# Reading a minibinder's interface with a DUF2154 protein

The target is a DUF2154 domain-containing protein from the Terrabacteria group.

Target sequence: MSNAINQTIDVGFPEGEKLRLRIRVGGCRLRVRPGGGDRWVTGTYHDPTGTLPCRVVEDGSTLEITQGLNVSSLTGVFSGVPTLELTLGTAKPYRLVLEGGATESTLDLGGLPITDLELRQGAGKYEIDFSAPNPVMMDELDIDGGAFGLELRNLANANFREMEVDGGASSYTLDFGGNLVRPAEVKLSTGVSTVTIAIPSNTAAKVEAETMLGTIDVGDGFTKQEGAFWTAAAVAGGKPVLTIKAEVALGALRLRQTTPTQALPTGNAG

Starting minibinder: SDEKREEVIALAIEKFEENAPVFFAAFLKNGEKLKEKYKKASKEAAEFLLNADYDDKDKLADKVVDIFIKILLQ

In silico complex, binder last:
């Protein structure tokens, strides 16, 4: 292994508004976490092969980080898989666009002030956690993908108005943990897949579920009414409602209730 | 049976992962048309599985993947 690439990334927030962060990765392991504070993006890139460049381009209110997409870089060698590790900041709100290739990605987007999130994934696996509430309102959470695994955790913390998942062939887990603070709509359409939708027992939700060829397996705690599966909180009324329409062409859709995680510091004890 | 069908689908998912470079190429080629092609491929694979004989699940999973590959690379 000669001439490996080792690169430090350190980019501050630009002046102005309507910021956009675009991260395009071809063939690397991507790790993203919060905690950047007043710096927009800090991190490191390592490519032991030395053949898969990572470019960082600042253009006004847009920051674009691109790895490996513009070369015949996927011919792979035994040198190992490149790694891109990024810490994202919170000083200003921004739109986040993630485009992924054929590797494993693990992201914690908790607490980040994301106004829109777009994920385009060709192949591989994404695990995304919204470990803390988004301090701003997210307009759209939009996911398009090919043949990939997707695990989304604490989705209520993302604070989206609308979410759309258009998937191909994969395993999908959508866990709506966290705290749903306003009405939200979800549309999910997948091809050959297994889909699990997990909803906390105290979240008001209504789920319409369809399959062309397959199984819809609804766990305990849902009441079927008006063509949808309702949580008890939705039947009772008085809470913001999560409305989900899910279509799985071939495979299985599993609908499950989960135990809410209590956040100690909010202190609504009476 | 539902169990046999589920096993074929699980096998197909594994085979999609094993063919990741092909699906990555399809992702780059199709752009915004990817969604429609996945819907078409899913419909054709469903029709195939509805009429299939489940004696050889691995071959059925291979055929499902082949249907997707042909449509995505058109």
């Amino acid at each position: 292994m000669s001439n490996a690439i080792n690169q430090t990334i350190d980019v501050g927030f630009p002046e102005g508004e309507k910021l956009r962060l675009r991260i395009r990765v071809g063939g690397c392991r991507l790790r993203v976490r919060p905690g950047g504070g007043d710096r927009w993006v800090t991190g490191t890139y390592h490519d032991p092969t030395g053949t898969l460049p990572c470019r960082v381009v600042e253009d006004g209110s847009t920051l674009e980080i691109t790895q490996g997409l513009n070369v015949s870089s996927l011919t792979g060698v035994f040198s190992g898989v490149p790694t891109l590790e990024l810490t994202l900041g919170t000083a200003k709100p921004y739109r986040l666009v993630l485009e992924g290739g054929a590797t494993e990605s693990t992201l914690d987007l908790g607490g980040l002030p994301i106004t829109d999130l777009e994920l385009r994934q060709g192949a591989g696996k994404y695990e995304i956690d919204f470990s803390a509430p988004n301090p701003v309102m997210m307009d759209e959470l939009d996911i398009d993908g090919g043949a990939f695994g997707l695990e989304l955790r604490n989705l209520a913390n993302a604070n989206f108005r609308e979410m759309e998942v258009d998937g191909g062939a994969s395993s999908y887990t959508l866990d709506f943990g966290g705290n749903l603070v306003r009405p939200a709509e979800v549309k999910l359409s997948t091809g050959v897949s297994t889909v699990t939708i997990a909803i906390p027992s105290n979240t008001a939700a209504k789920v319409e579920a369809e399959t062309m060829l397959g199984t819809i397996d609804v766990g305990d705690g849902f009441t079927k009414q008006e063509g949808a599966f309702w949580t008890a909180a939705a039947v009772a009324g008085g809470k913001p409602v999560l409305t989900i329409k899910a279509e799985v062409a071939l495979g299985a859709l599993r609908l499950r209730q989960t135990t809410p995680t209590q956040a100690l510091p909010t202190g609504n004890a009476g | 049976s539902d169990e046999k069908r589920e096993e074929v689908i699980a096998l197909a998912i594994e085979k999609f992962e094993e063919n990741a470079p092909v699906f990555f190429a399809a992702f780059l080629k199709n752009g915004e048309k990817l969604k429609e092609k996945y819907k078409k491929a899913s419909k054709e694979a469903a029709e195939f599985l509805l009429n299939a004989d489940y004696d050889d699940k691995d071959k059925l999973a291979d055929k499902v993947v082949d249907i997707f590959i042909k449509i995505l690379l058109q």

All structures and effects on binding here are computed predictions, presumably reasonable guesses, and none has been measured.

## Helices 1 and 2 against the target's strands

Design 1 makes the binder changes Ile9→Gln, Phe27→Met and Ser42→Gln, and the prediction suggests poorer binding. No reliable placement emerges, so only the old contacts offer clues. Ile9 sits against target Val192, Leu250 and Gly251, and Phe27 covers target Arg120, Gln121 and Gly122. More flexible side chains may fit these surfaces less well.

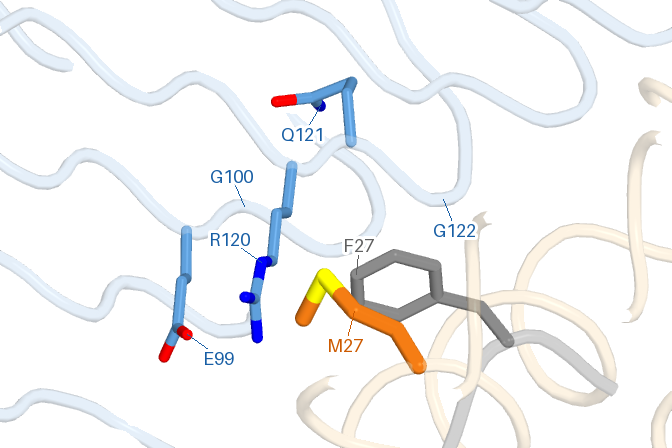
Phe27→Met beside target Arg120, Gln121 and Gly122, with the old side chain gray, the new one orange and target residues blue. Here and below, any dashes link polar atoms that lie close in one sampled model; only those that persist from model to model count as bonds in the text.

Carrying Ile9→Ser, Tyr38→Gly and Ala46→Leu, design 2 is expected to attach far less firmly than the start. Its placement is also uncertain. Glycine removes a ring that lay on target Gly146 and Gly168, and it may destabilize binder helix 2.

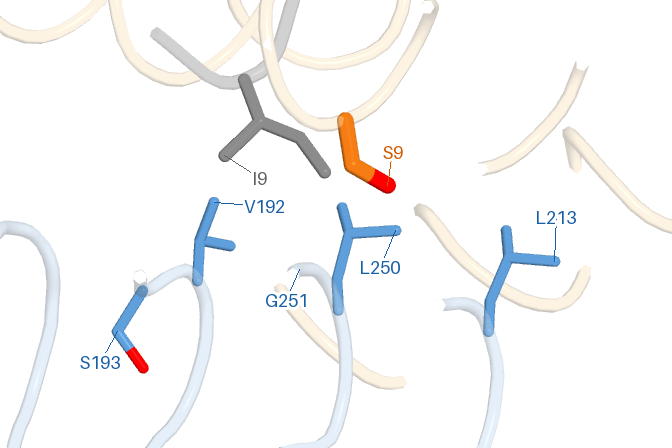
Ile9→Ser near target Val192, Leu250 and Gly251.

For design 3, note that Ile9→Asn, Phe27→Trp and Ala46→Leu leave predicted affinity about as it is. Asn9 trades contact with target Leu250 for a hydrogen bond to the Ser193 backbone. Trp27 leaves target Arg120 and Gln121 for Leu69 and Glu99 through Gly101, while Leu46 adds target Leu213. Gains and losses may cancel.

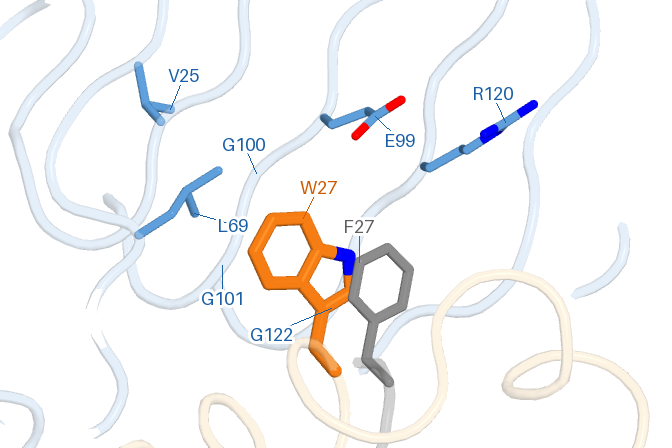
Phe27→Trp among target Leu69, Glu99, Gly101 and Gly122.

Modelling design 4, with Glu6→Asp, Leu49→Glu and Leu50→Ile, suggests poorer binding. There is no dependable complex to inspect, but the original Leu49 and Leu50 rest on target Leu250 and Leu213, a nonpolar patch where a carboxylate is probably unwelcome. The start remains the current lead.

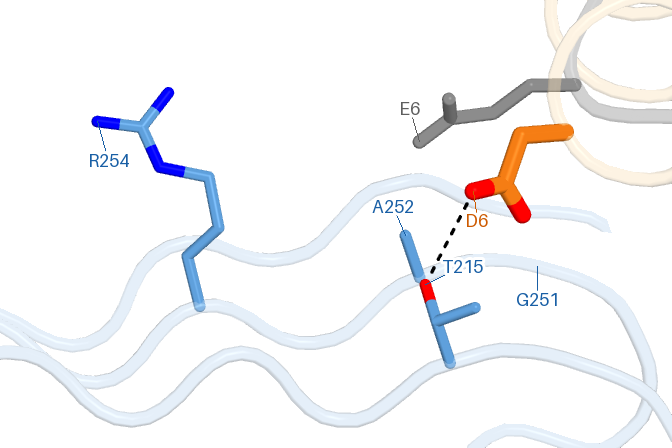
Glu6→Asp near target Thr215, Ala252 and Arg254.

## The glycine-rich face and its acidic neighbors

With Arg5→Phe, Phe24→Ala and Tyr38→Arg, design 5 is predicted to attach more firmly. Tyr38 simply lay on the target, whereas Arg38 forms a salt bridge with target Asp144 and hydrogen bonds to the backbone of Gly145 and Gly167. Glycines leave their backbone accessible, which suits arginine's several hydrogen bond donors.

Phe5 keeps target Leu213 and extends over Gly214 and Gly251. Ala24 gives up the old ring's packing on target Gly26, Leu69, Leu74 and Gly101. The credit cannot be divided, and all three changes pass into the current lead.

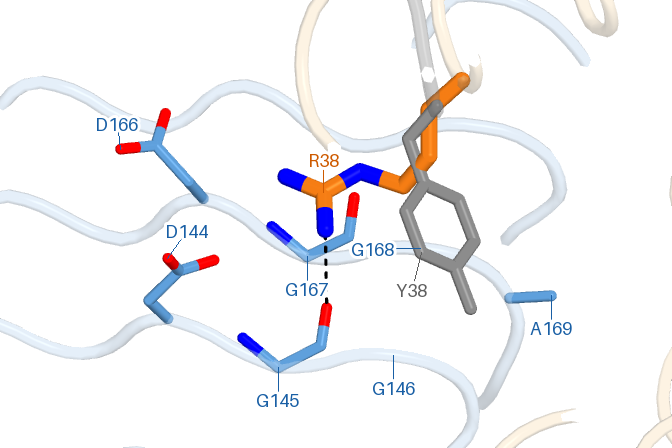
Tyr38→Arg beside target Asp144, Gly145 and Gly167.

In design 6, Ile13→Gln, Leu28→Arg and Lys35→Asn weaken predicted affinity. Gln13 adds hydrogen bonds to target Ser170 and Thr194, but Arg28 finds no lasting partner. The short, neutral Asn35 loses lysine's salt bridges to target Glu164 and Asp166, a plausible cost beside an acidic patch.

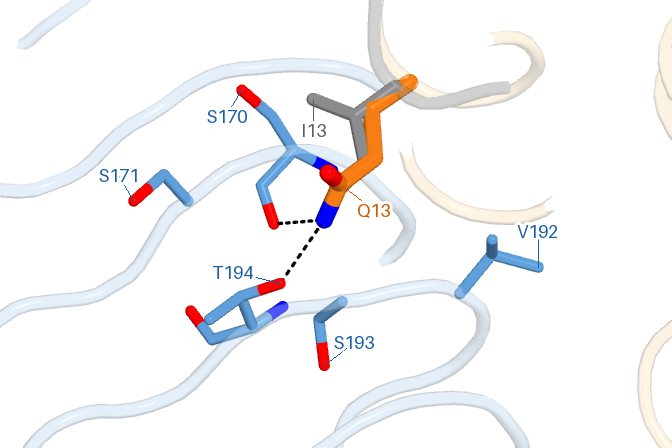
Ile13→Gln near target Ser170, Ser193 and Thr194.

Modelling Phe5→Tyr, Phe16→Leu and Ala24→Leu in design 7 suggests poorer binding. Tyr5 retains only target Leu213, and Leu16 keeps target Ala169 but loses Val192. Leu24 now rests on target Gly101, yet this and small gains elsewhere apparently do not compensate.

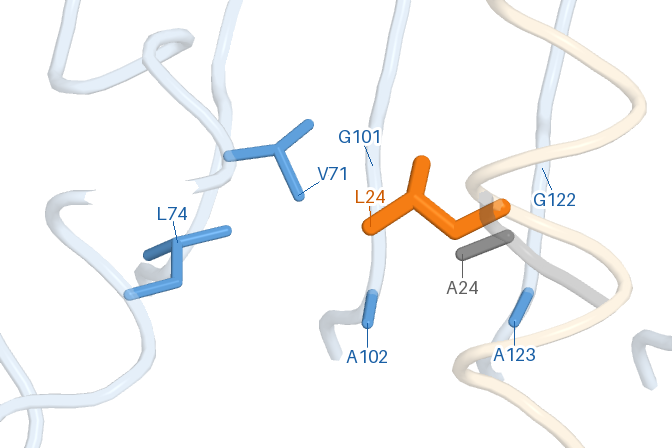
Ala24→Leu near target Leu74, Gly101 and Gly122.

Carrying Ile13→Asn, Pro21→Val and Phe23→Tyr, design 8 is expected to attach less firmly. Val21 and Tyr23 keep their predecessors' target partners, Phe78 and Ala147. Asn13 hydrogen bonds to the target Ser170 backbone and exchanges Ser193 for Val192, while binder Phe5 slips off target Gly214 and Gly251. As with Gln13, the new bond may not repay the cost of taking an amide out of water.

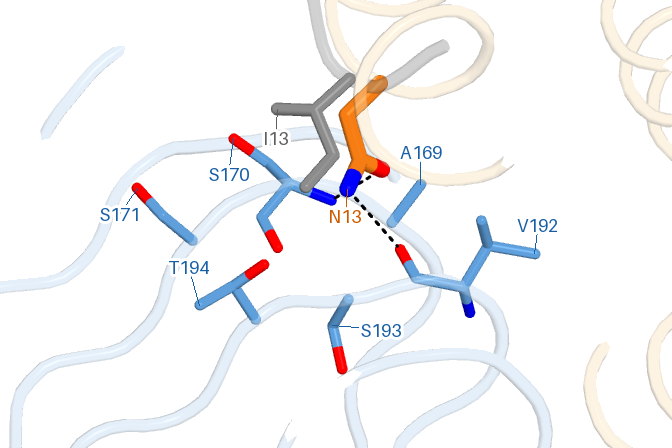
Ile13→Asn near target Ser170, Val192 and Ser193.

For design 9, note that Phe23→Leu, Ser42→Glu and Leu50→Val leave computed affinity roughly unchanged. Leu23 only grazes target Ala147, which the ring covered, but the longer Glu42 settles against target Gly191 and Ala249. Val50 still reaches target Leu213. The exchange looks even, and the current lead stays.

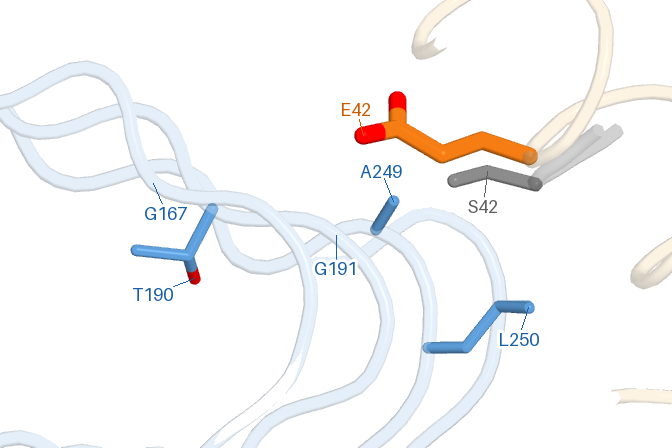
Ser42→Glu beside target Gly191, Ala249 and Leu250.

The prediction for design 10, with Phe5→Lys, Val22→Leu and Ala24→Gln, suggests poorer binding. Lys5 holds target Leu213 but loses Gly214 and Gly251, where a flat ring may fit better. Gln24 meets target Gly101, and binder position 22 makes no consistent contact with either side chain.

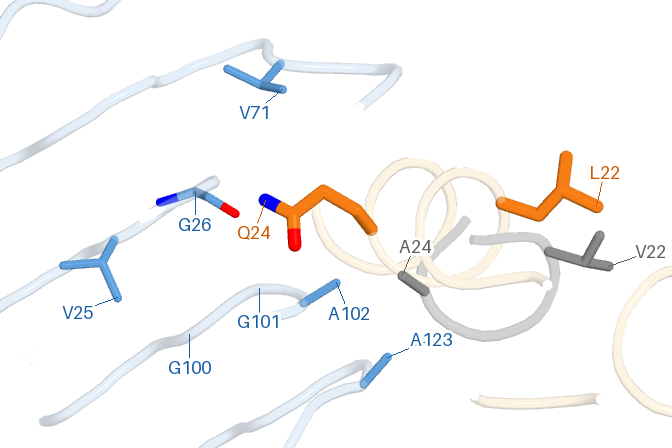
Ala24→Gln and Val22→Leu, with target Gly26, Gly101 and Ala123.

With Phe23→Asp, Ala24→Ile and Arg38→His, design 11 is predicted to hold less firmly. Asp23 loses target Ala147, and Ile24 has no stable partner. His38 hydrogen bonds to target Asp144 and nearby backbone, but this mostly neutral side chain makes no salt bridge. The binder also shifts, which makes the cause harder to locate.

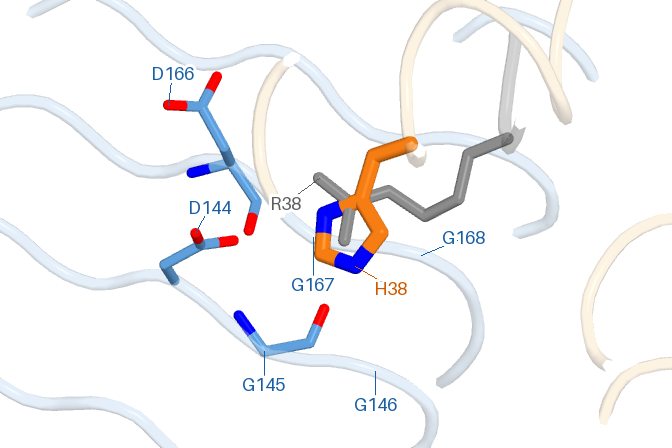
Arg38→His beside target Asp144, Gly145 and Asp166.

## The surface around target Val192

In design 12, Ile9→Ala, Phe16→Leu and Arg38→Tyr leave predicted affinity about the same, and none is kept. Ala9 and Leu16 both lose target Val192, and Tyr38 replaces arginine's polar bonds with packing on target Gly146 and Gly168. Gains elsewhere may compensate: binder Ile13 reaches target Val192, and binder Glu6 forms a salt bridge with target Arg254.

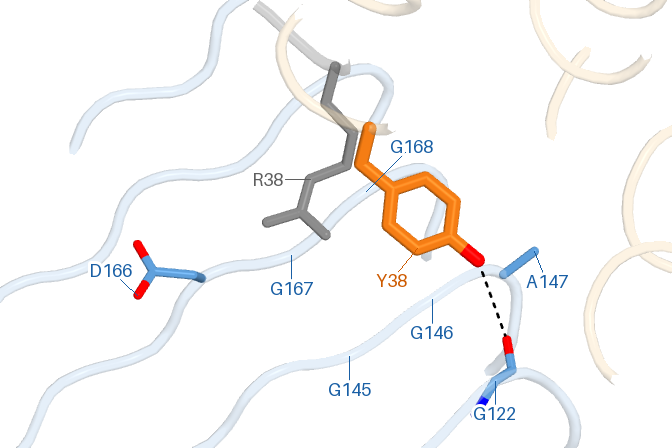
Arg38→Tyr near target Gly146, Asp166 and Gly168.

Modelling Ile9→Ala, Leu28→Phe and Phe68→Trp in design 13 suggests better binding. Leu28 only brushed target Leu74, whereas Phe28 lies on target Gly100 and Gly101. From helix 3, Trp68 keeps target Val192 and spreads onto Gly168 and Gly191. Broad rings suit such glycine-rich surfaces.

Ala9 touches only target Leu250, but the salt bridge from Glu6 to target Arg254 appears again, so a small residue here may let helix 1 settle closer. All three changes join the current lead.

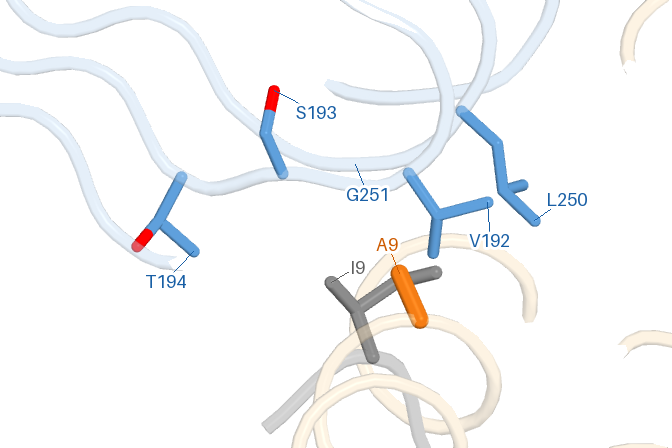
Ile9→Ala near target Val192, Leu250 and Gly251.

Carrying Asp2→Lys, Ala12→Val and Phe16→Leu, design 14 is expected to attach far less firmly. Val12 gains target Val192 as Leu16 loses it, Lys2 loosens from target Gly214, and binder Glu6 parts from target Ala252 and Arg254. Leu16 was tolerated in design 12, so the large drop may depend on its companions or on the different lead.

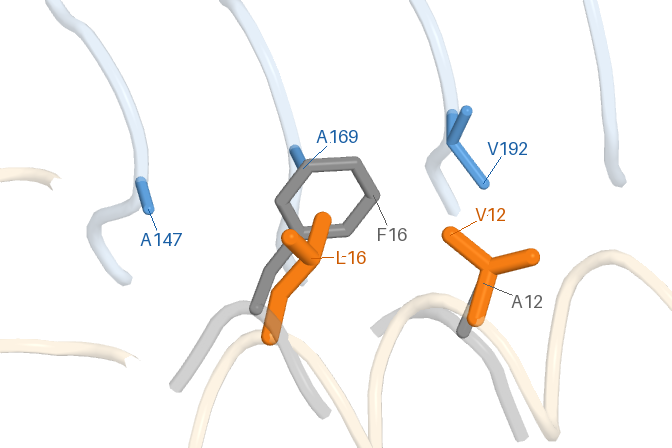
Phe16→Leu and Ala12→Val beside target Ala147, Ala169 and Val192.

For design 15, note that Glu6→Tyr, Phe16→Ile and Phe27→Glu greatly weaken predicted affinity. Tyr6 reduces the salt bridge with target Arg254 to a hydrogen bond, and Ile16 trades target Val192 for Ala147. Glu27 bonds to the target Gly146 backbone but puts negative charge where the ring touched target Asp144, possibly causing repulsion. Binder Lys35 also loses its bridge to target Glu164.

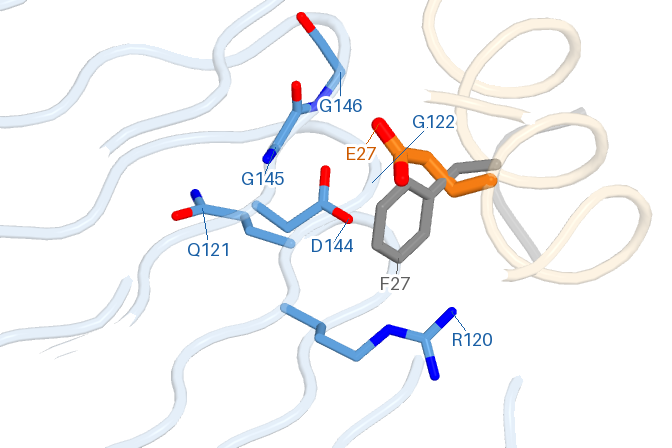
Phe27→Glu near target Arg120, Asp144 and Gly146.

## Helix 2 and the middle of helix 1

Modelling Ala9→Ile, Ala20→Pro and Arg38→Tyr in design 16 suggests much poorer binding. Ile9 contacts target Val192 instead of Leu250. Tyr38 bonds to the target Gly122 backbone but forfeits the Asp144 salt bridge. Pro20, like the alanine, hardly meets the target, but proline lacks a backbone NH and may distort helix 1, consistent with a shift in the binder's placement.

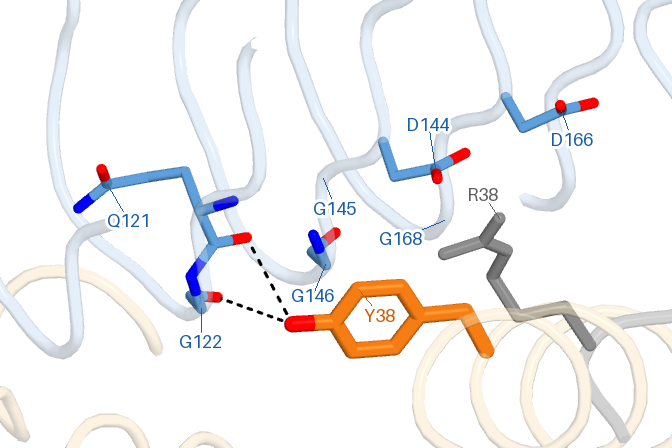
Arg38→Tyr among target Gly122, Asp144, Gly145 and Gly146.

With Glu17→Arg, Ala20→Ile and Ala46→Leu, design 17 is predicted to attach more firmly, and all three changes are kept. Arg17 and Ile20 only skim the target, as their predecessors did. Leu46 keeps target Met212 and Leu213 and adds Ala249, so fuller nonpolar packing is a plausible contribution. Leu46 also appeared in designs 2 and 3 without a net gain, so its own share remains uncertain.

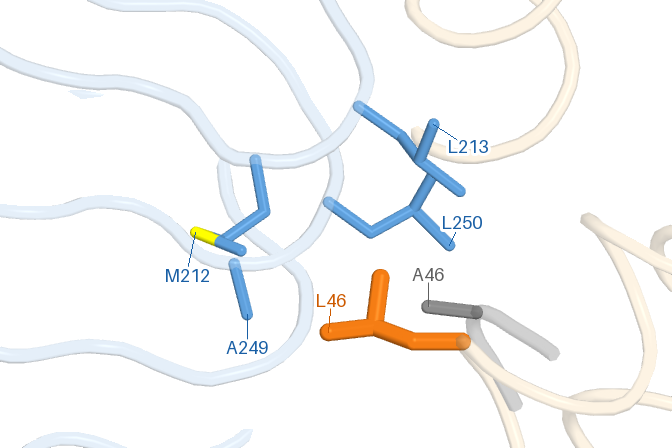
Ala46→Leu beside target Met212, Leu213, Ala249 and Leu250.

## The interface as a whole

Design 17 is the best overall, with a confidently modelled interface and far better predicted binding than the start. It carries Arg5→Phe, Ile9→Ala, Glu17→Arg, Ala20→Ile, Phe24→Ala, Leu28→Phe, Tyr38→Arg, Ala46→Leu and Phe68→Trp.

Final sequence: SDEKFEEVAALAIEKFRENIPVFAAAFFKNGEKLKEKRKKASKEALEFLLNADYDDKDKLADKVVDIWIKILLQ

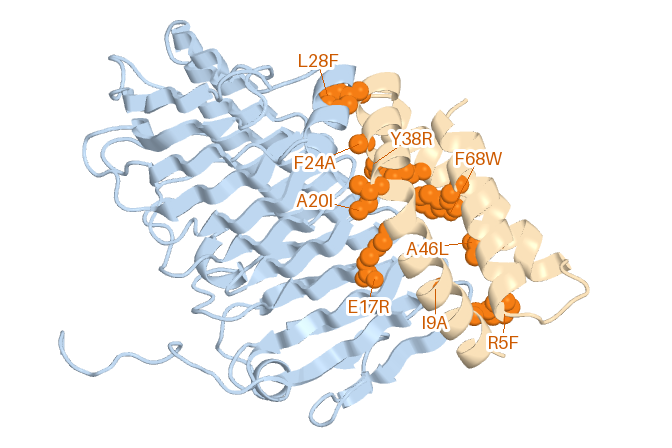
The final complex, with the target pale blue, the binder pale orange and side chains that differ from the start as orange spheres.

Because the changes come in groups, preferences at single positions are inferences. On the target's glycine-rich strands and around its Val192, the predictions favor aromatic rings: binder Phe16, Phe23, Phe27, Phe28 and Trp68, supported by nonpolar Ile13. Around target Leu213 and Leu250, they favor hydrophobic side chains at binder positions 5, 46, 49 and 50. Among these large residues, small alanines suit positions 9 and 24.

They also favor charges that have a partner: binder Glu6 facing target Arg254, binder Lys35 facing target Asp166, and binder Arg38 facing target Asp144, although tyrosine at 38 is tolerated in one combination.

The predictions argue against acids at binder positions 23, 27 and 49, amides at 13, and proline or glycine at helical positions 20 and 38. They generally disfavor enlarging Ala24 or removing the ring at 16, and they give little reason to trade established packing or a salt bridge for an extra hydrogen bond.